The starting design is a 66-residue helical minibinder that sits with its second and third helices against a MerR family transcriptional regulator from Sphingomonadales. All structures and effects described here come from a structure prediction model rather than from measurement, and real binding may differ.

Target sequence: MTKRLAIGDLARETGTKVNTIRFYEEIGLLPEALRTASGRRSYDAADLRRLAFVRHGRQLGFSIPEIRSLLALSDQPDRDCGEAAAIARAHLADIGIRIARLETLRSALTEVATSCEGGRAAECRVIEAIAGTELALQTD

Starting binder sequence: MPLSPEERAILRYLAEKYGVLSAEVYSGLERVARFAAREGLSLEEAEELWVDYAEMAFPNYPFKNR

This is the structural model for those sequences.
Amino acid sequence: MTKRLAIGDLARETGTKVNTIRFYEEIGLLPEALRTASGRRSYDAADLRRLAFVRHGRQLGFSIPEIRSLLALSDQPDRDCGEAAAIARAHLADIGIRIARLETLRSALTEVATSCEGGRAAECRVIEAIAGTELALQTD
Amino acid sequence: MPLSPEERAILRYLAEKYGVLSAEVYSGLERVARFAAREGLSLEEAEELWVDYAEMAFPNYPFKNR
């Protein structure tokens, strides 16, 4: 029951554009905002935490379905601990797969970078590798 | 529901600029275009929204002008 934020303040504190916040309400990532007597959107600390959670999850590479799953866990604090642990373990396993892919990509780029001594951009193997192949985009 | 002329204009602008690589991307563009038209967003504002949303929704989405 403390500070209420206007949408501009929420945007600034989370690094999220105002229109993005409004769109997140439209698609259900945020609950519909309460309105002041003048009709302006009003947010509290829980809204701030939820939006920050979405932003941080995005920065860590989680997909929207993964972010929704994690938010659902957070929204139901009395869920069975075993169920919560299973959700967390599945996400941890996915993180492990992503790390392995990034390590593979890092190794591939290291090889390309060490084989290239400079020169013209048209002859650069780093540029050719990026233009010709999406090495990190395929998952099976 | 069919897209209004304004919704189509926004969708076309974004699709031509950023591409449509899948049905999922097209559906996301449509949602952004409808929202932008309804809320009276400029094309610049709609573009900012699309980029911000698409980075989250479609991690492999190539942004030509980014």

Binder residues Arg31, Val32, Phe35, Leu49 and Tyr53 gather around target Phe23, while binder Met56 rests against target Tyr24, Leu29, Arg58 and Ile64. Salt bridges flank this largely nonpolar center. On helix 2, binder Arg38 and Glu39 pair with target Glu26 and Arg22, respectively, and on helix 3, binder Asp52 and Glu55 pair with target Arg58. Each variant is made from the best binder so far, called the incumbent.

The first variant carries F35V, replacing a helix 2 ring that lies against target Arg22, Phe23 and Glu26. F35V is predicted to weaken binding greatly, and the starting design remains the incumbent. The model cannot place the variant reliably on the target. Valine is probably too short to cover the same surface, and its β-branched side chain is less suited to a helix.

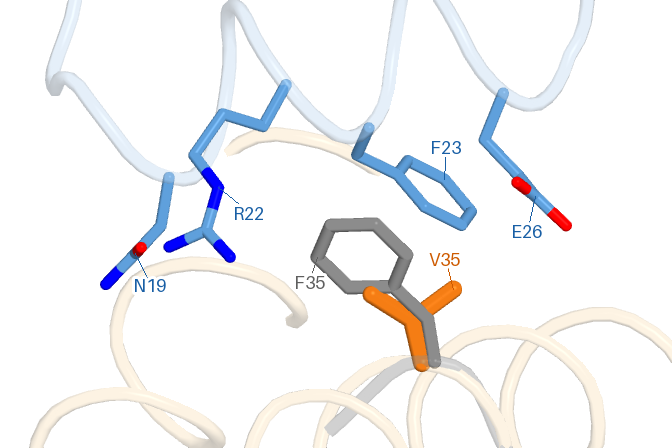
F35V laid onto the incumbent's pose, with the old side chain in gray, the new one in orange and target Asn19, Arg22, Phe23 and Glu26 in blue. Each close-up shows one of several predicted models, with close polar atoms joined by dashes; the discussion ignores those that don't recur across predictions.

The next variant combines F35I, at the same site, with D52H. Binder Asp52 touches and hydrogen-bonds to target Thr20, and holds target Arg58 through a salt bridge and a backbone hydrogen bond. In this mutant, predicted target binding is sharply diminished, and neither replacement is kept. No dependable binding mode emerges. Isoleucine lacks the flat aromatic face and histidine lacks the negative charge, so either could be responsible.

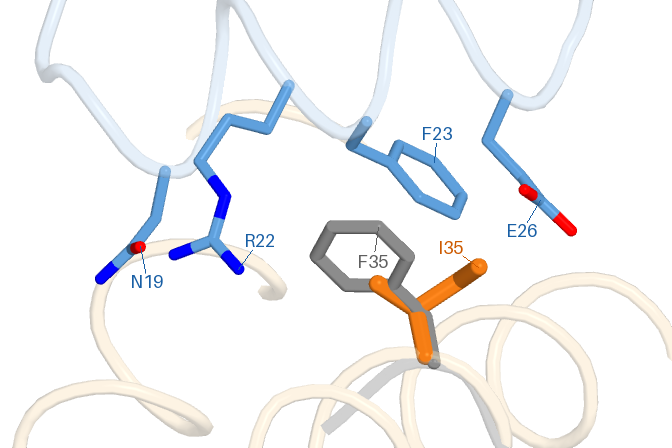
F35I laid onto the incumbent's pose, beside target Asn19, Arg22, Phe23 and Glu26.

F35K is then paired with Y53V, which replaces a helix 3 ring touching target Phe23, Ile27 and Ile64. Scoring the pair suggests much poorer modelled binding, and the incumbent stands. The variant's position on the target is uncertain. Both binder rings that meet target Phe23 are gone, and the lysine may also be repelled by target Arg22.

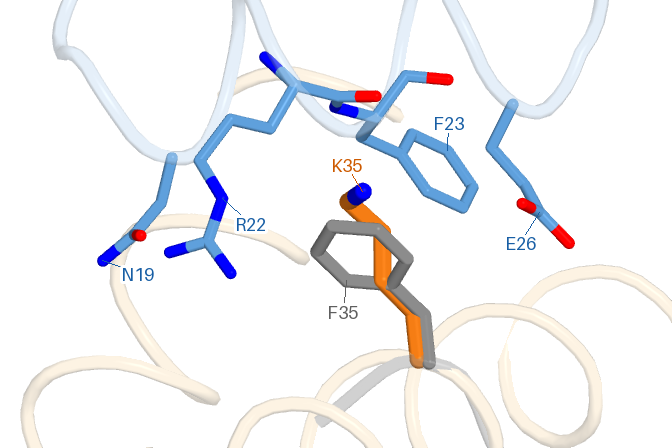
F35K superposed on the incumbent's pose, with target Asn19, Arg22, Phe23 and Glu26.

D52N and Y53M alter neighbors on helix 3, the aspartate facing target Thr20 and Arg58 and the tyrosine facing target Phe23, Ile27 and Ile64. Together they are expected to weaken binding and are not retained. Again the model finds no reliable pose, although the penalty is smaller than in the preceding variants. Asparagine keeps the shape of aspartate and methionine keeps nonpolar bulk, which may soften the loss of a charge and a ring.

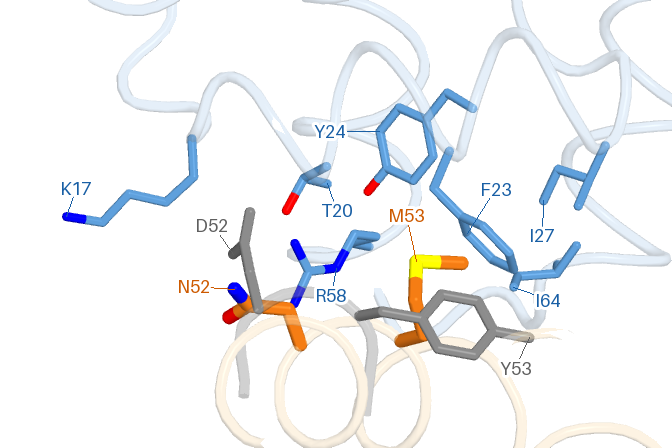
Y53M and D52N, with target residues including Thr20, Phe23, Ile27, Arg58 and Ile64.

A54S adds a hydroxyl at a helix 3 position that has no consistent contact with the target. In this mutant, computed target binding is enhanced, and the variant becomes the incumbent. Binder Ser54 makes no lasting contact either, so direct interactions do not explain the gain. A small adjustment in how the helix sits is one possibility.

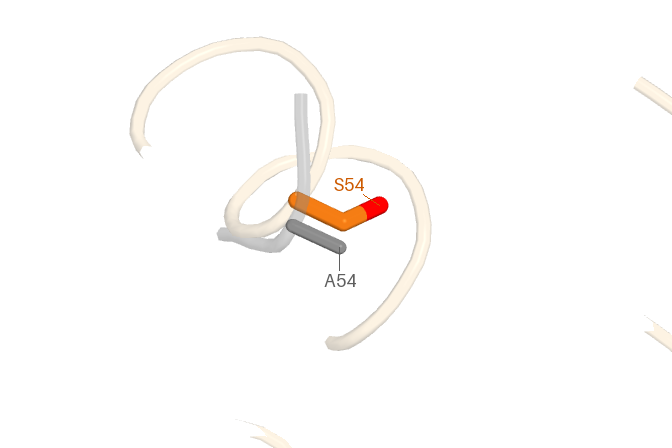
A54S, with no target residue near enough to be drawn.

L49S, made on the binder that now carries Ser54, replaces a helix 3 leucine resting on target Thr20 and Phe23. Scoring L49S suggests far poorer predicted binding, and the leucine stays. The model no longer settles on a bound arrangement. A small polar serine probably leaves a gap beside target Phe23, and this single replacement points to a need for nonpolar bulk here.

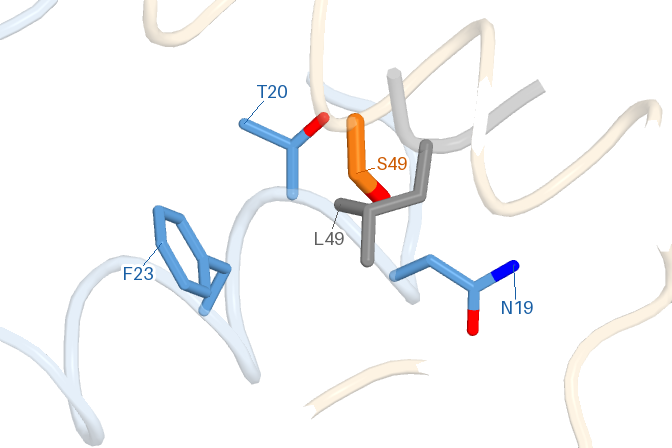
L49S beside target Asn19, Thr20 and Phe23.

E39Y replaces the helix 2 glutamate that lies along target Arg22 and pairs with its charge, while P59V changes a loop proline with no stable target contact. The combination is predicted to weaken binding severely and is set aside. No trustworthy pose is obtained. Loss of the salt bridge is a plausible cause, but a change in the loop's conformation cannot be excluded.

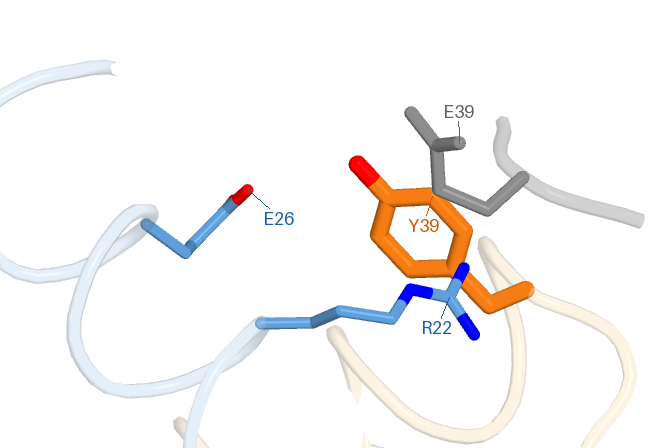
E39Y with target Arg22 and Glu26.

E45Q and A57W both fall on helix 3, where the glutamate grazes target Asn19 and the alanine touches target Ile64. In the double mutant, expected target binding is diminished, leaving the incumbent in place. Binder Gln45 still only brushes target Asn19. The tryptophan reaches target Tyr24, Leu29, Val54, Arg58, Ile64 and Ile67, with a hydrogen bond to Tyr24 and a backbone hydrogen bond to Arg58. However, binder Met56 loses its contact with target Tyr24. The large ring may compete for space that the methionine already uses well, although the lost charge at position 45 could also contribute.

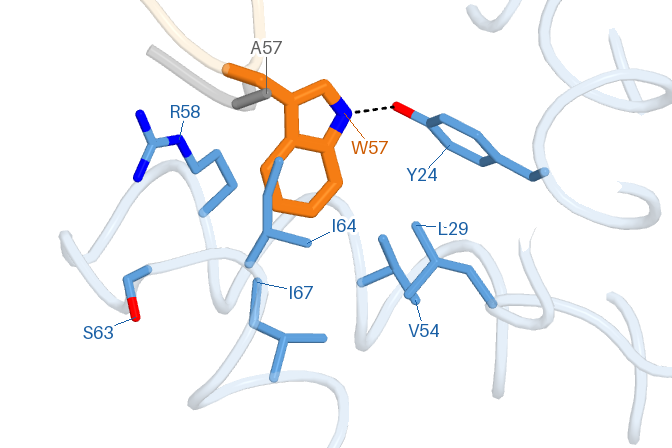
A57W among target Tyr24, Leu29, Val54, Arg58, Ser63, Ile64 and Ile67.

The next variant carries R31S and E45M. In the incumbent, binder Arg31 leans on target Ile27 near the like charge of target Arg68, and binder Glu45 skims target Asn19. Scoring the variant suggests essentially unchanged binding in the model, and it is not adopted. The serine touches target Phe23, the methionine remains at the fringe of target Asn19, and binder Tyr53 loses contact with target Ile64. Relief of charge repulsion may offset the lost packing, or both positions may simply matter little.

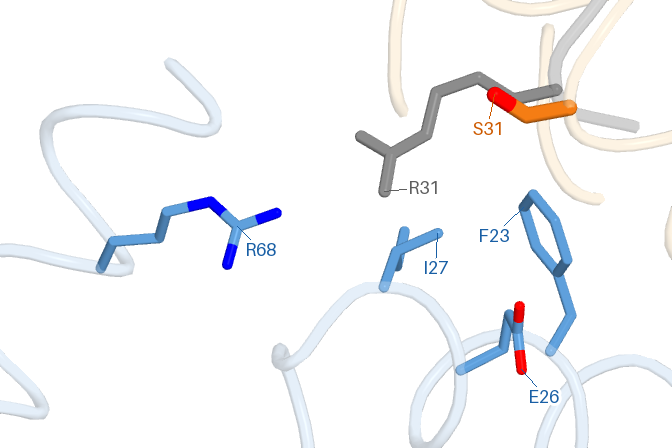
R31S with target Phe23, Glu26, Ile27 and Arg68.

A57I on its own enlarges the alanine that touches target Ile64. It is predicted to weaken binding, so the alanine is kept. The isoleucine contacts target Arg58 and Ile64 and makes a backbone hydrogen bond to Arg58, while binder Tyr53 parts from Ile64. As with tryptophan, a larger residue gains contacts as a neighbor loses one, which suggests that there is little spare room here.

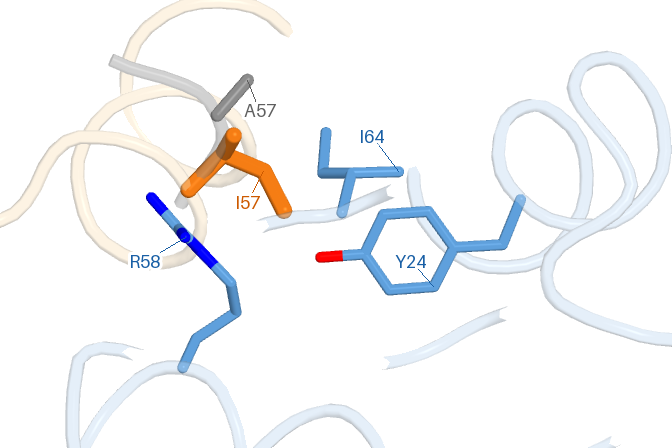
A57I beside target Tyr24, Arg58 and Ile64.

F35V and Y53W shrink the ring facing target Arg22, Phe23 and Glu26 to a short side chain and enlarge the one facing target Phe23, Ile27 and Ile64. In this mutant, computed target binding is greatly diminished, and the incumbent is unchanged. The complex has no well-defined arrangement. F35V alone was already very costly, so the tryptophan evidently fails to compensate, but its own effect is unresolved.

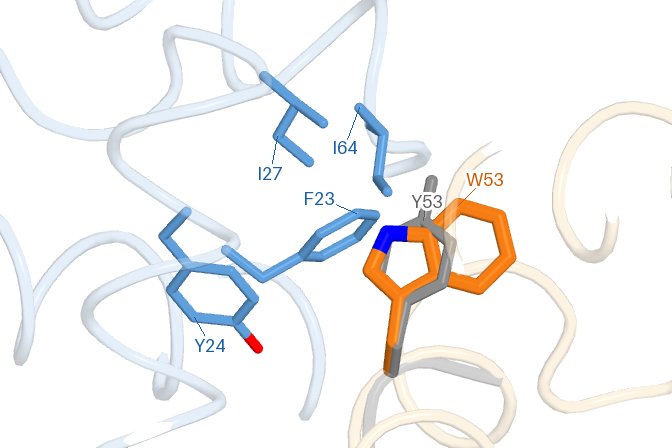
Y53W laid onto the incumbent's pose, with target Phe23, Tyr24, Ile27 and Ile64.

E55F replaces a helix 3 glutamate that, in the incumbent, only grazes target Arg58. It comes with P59E, at the loop proline that lacks a regular target partner. Scoring the pair suggests better predicted binding, and both pass into the new incumbent. Binder Phe55 lies against target Arg58, and binder Asp52 gains packing against the same arginine. Binder Glu59 sits near target Asp94, a like charge. An aromatic face suits the flat, cationic end of arginine, making E55F the likelier contributor, though the pair does not isolate it.

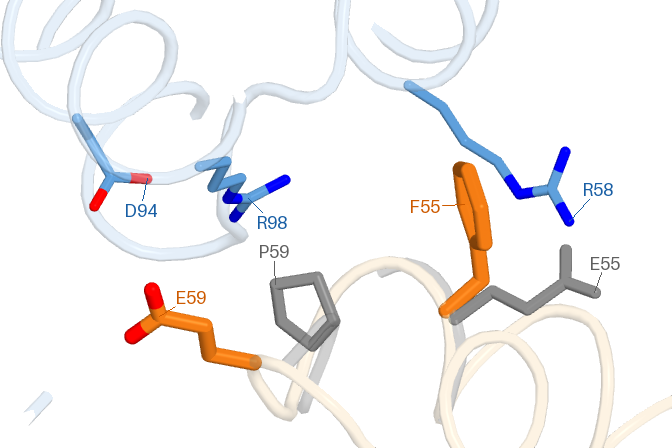
P59E and E55F, with the previous binder laid onto the new pose beside target Arg58, Asp94 and Arg98.

A9E introduces a charge on helix 1, at an alanine with no persistent target contact. It has no appreciable effect on predicted binding and is not carried forward. The glutamate likewise finds no partner, as would be expected of a position outside the interface.

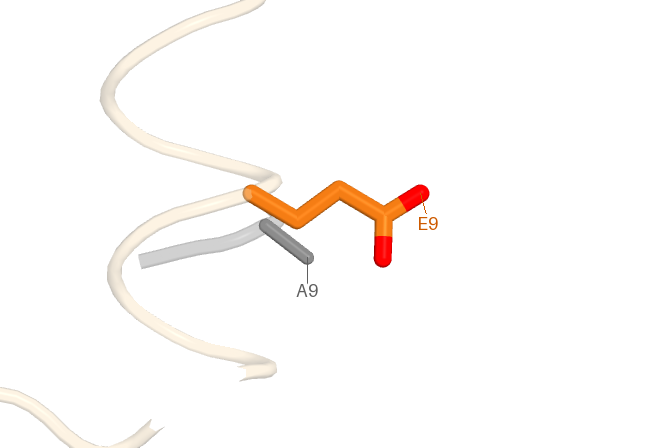
A9E, with no target residue within drawing distance.

V32L lengthens a helix 2 valine that touches target Phe23, and D52Q accompanies it. Binder Asp52 now hydrogen-bonds to target Tyr24 and forms salt bridges with target Arg55 and Arg58, also meeting the latter through packing and a backbone hydrogen bond. In this mutant, modelled target binding is strongly diminished, and both replacements are dropped. The binder cannot be positioned with confidence. Neutral glutamine cannot reproduce the salt bridges, and leucine may crowd target Phe23, so either could account for the loss.

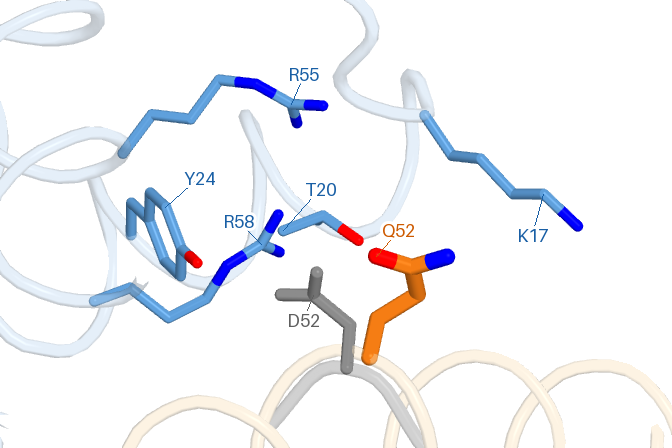
D52Q with target Lys17, Thr20, Tyr24, Arg55 and Arg58.

L49W and D52T replace the leucine on target Thr20 and Phe23 and the aspartate that engages target Tyr24, Arg55 and Arg58. Scoring them suggests much poorer computed binding, and the incumbent holds. No credible pose is found. Tryptophan may be too large for the leucine's site, while threonine removes the negative charge facing the arginines.

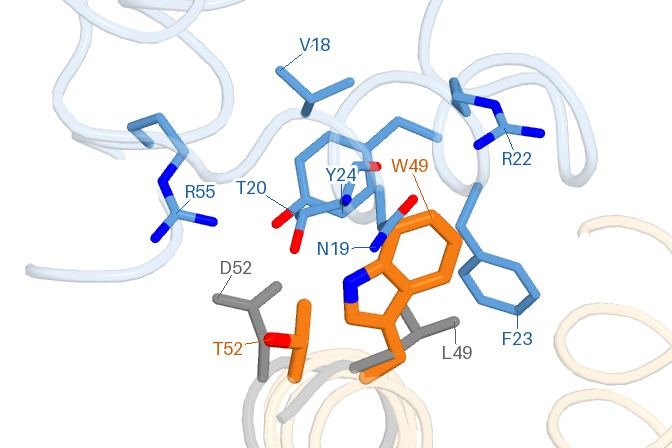
D52T and L49W laid onto the incumbent's pose, with target residues including Thr20, Phe23, Tyr24 and Arg55.

M1G changes the binder's first residue, which has no regular target contact, and E59P restores proline in place of the glutamate near target Asp94. Together they are predicted to improve binding, and the variant becomes the incumbent. Binder Gly1 has no steady partner, whereas binder Pro59 now rests on target Ser63. Removing a repulsion and stiffening the loop could explain the gain, although a contribution from M1G is not ruled out.

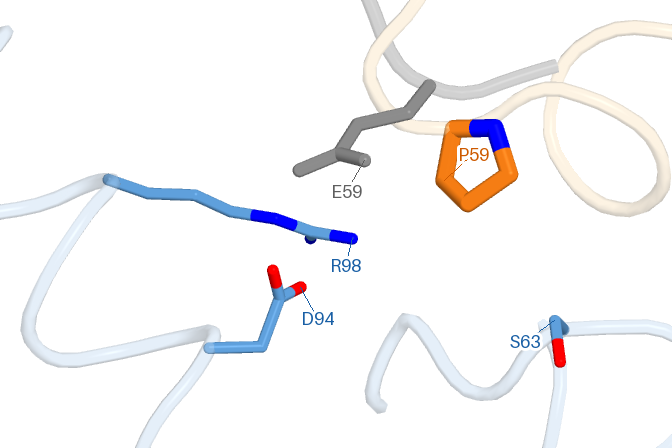
E59P with target Ser63, Asp94 and Arg98.

This incumbent is the best design of the series. It differs from the start by M1G, A54S and E55F, its predicted binding is far better, and its interface is modelled with confidence.

Final binder sequence: GPLSPEERAILRYLAEKYGVLSAEVYSGLERVARFAAREGLSLEEAEELWVDYSFMAFPNYPFKNR

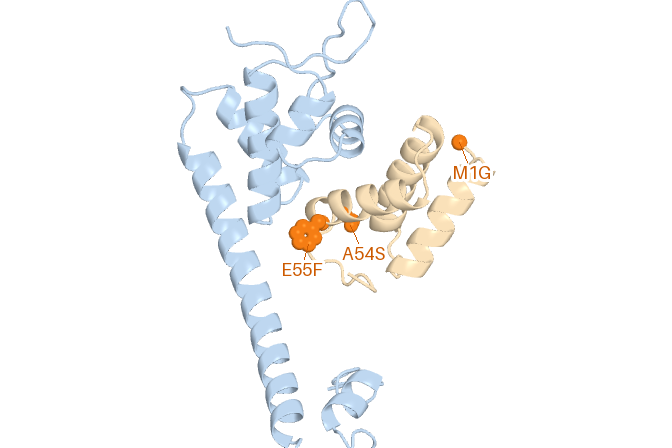
The whole final complex, with the target in pale blue, the binder in pale orange and the side chains that differ from the start as orange spheres.

The predictions favor a binder that surrounds target Phe23 with well-fitted nonpolar side chains. The clearest evidence is for an aromatic ring at binder position 35 and leucine-sized bulk at 49, each tested by a single replacement. Binder Val32 and Tyr53, changed only in pairs, complete this cluster. Binder Met56, never varied, extends it to target Tyr24 and Ile64 and shares a main-chain hydrogen bond with the latter.

At target Arg55 and Arg58, the predictions favor aspartate at binder position 52, since every variant lacking it fares worse, though always with a second replacement. The best design also has phenylalanine at 55 against target Arg58, serine at 54 and proline at 59. Around the rim, binder Arg38, Glu39 and Glu48 complement target Glu26, Arg22 and Lys17, respectively, while binder positions 9, 31 and 45 appear more tolerant. The predictions argue against shrinking the nonpolar anchors or adding bulk at 57, even when that bulk adds contacts. Less directly, they argue against removing the negative charge at 39 or 52, or placing one near target Asp94.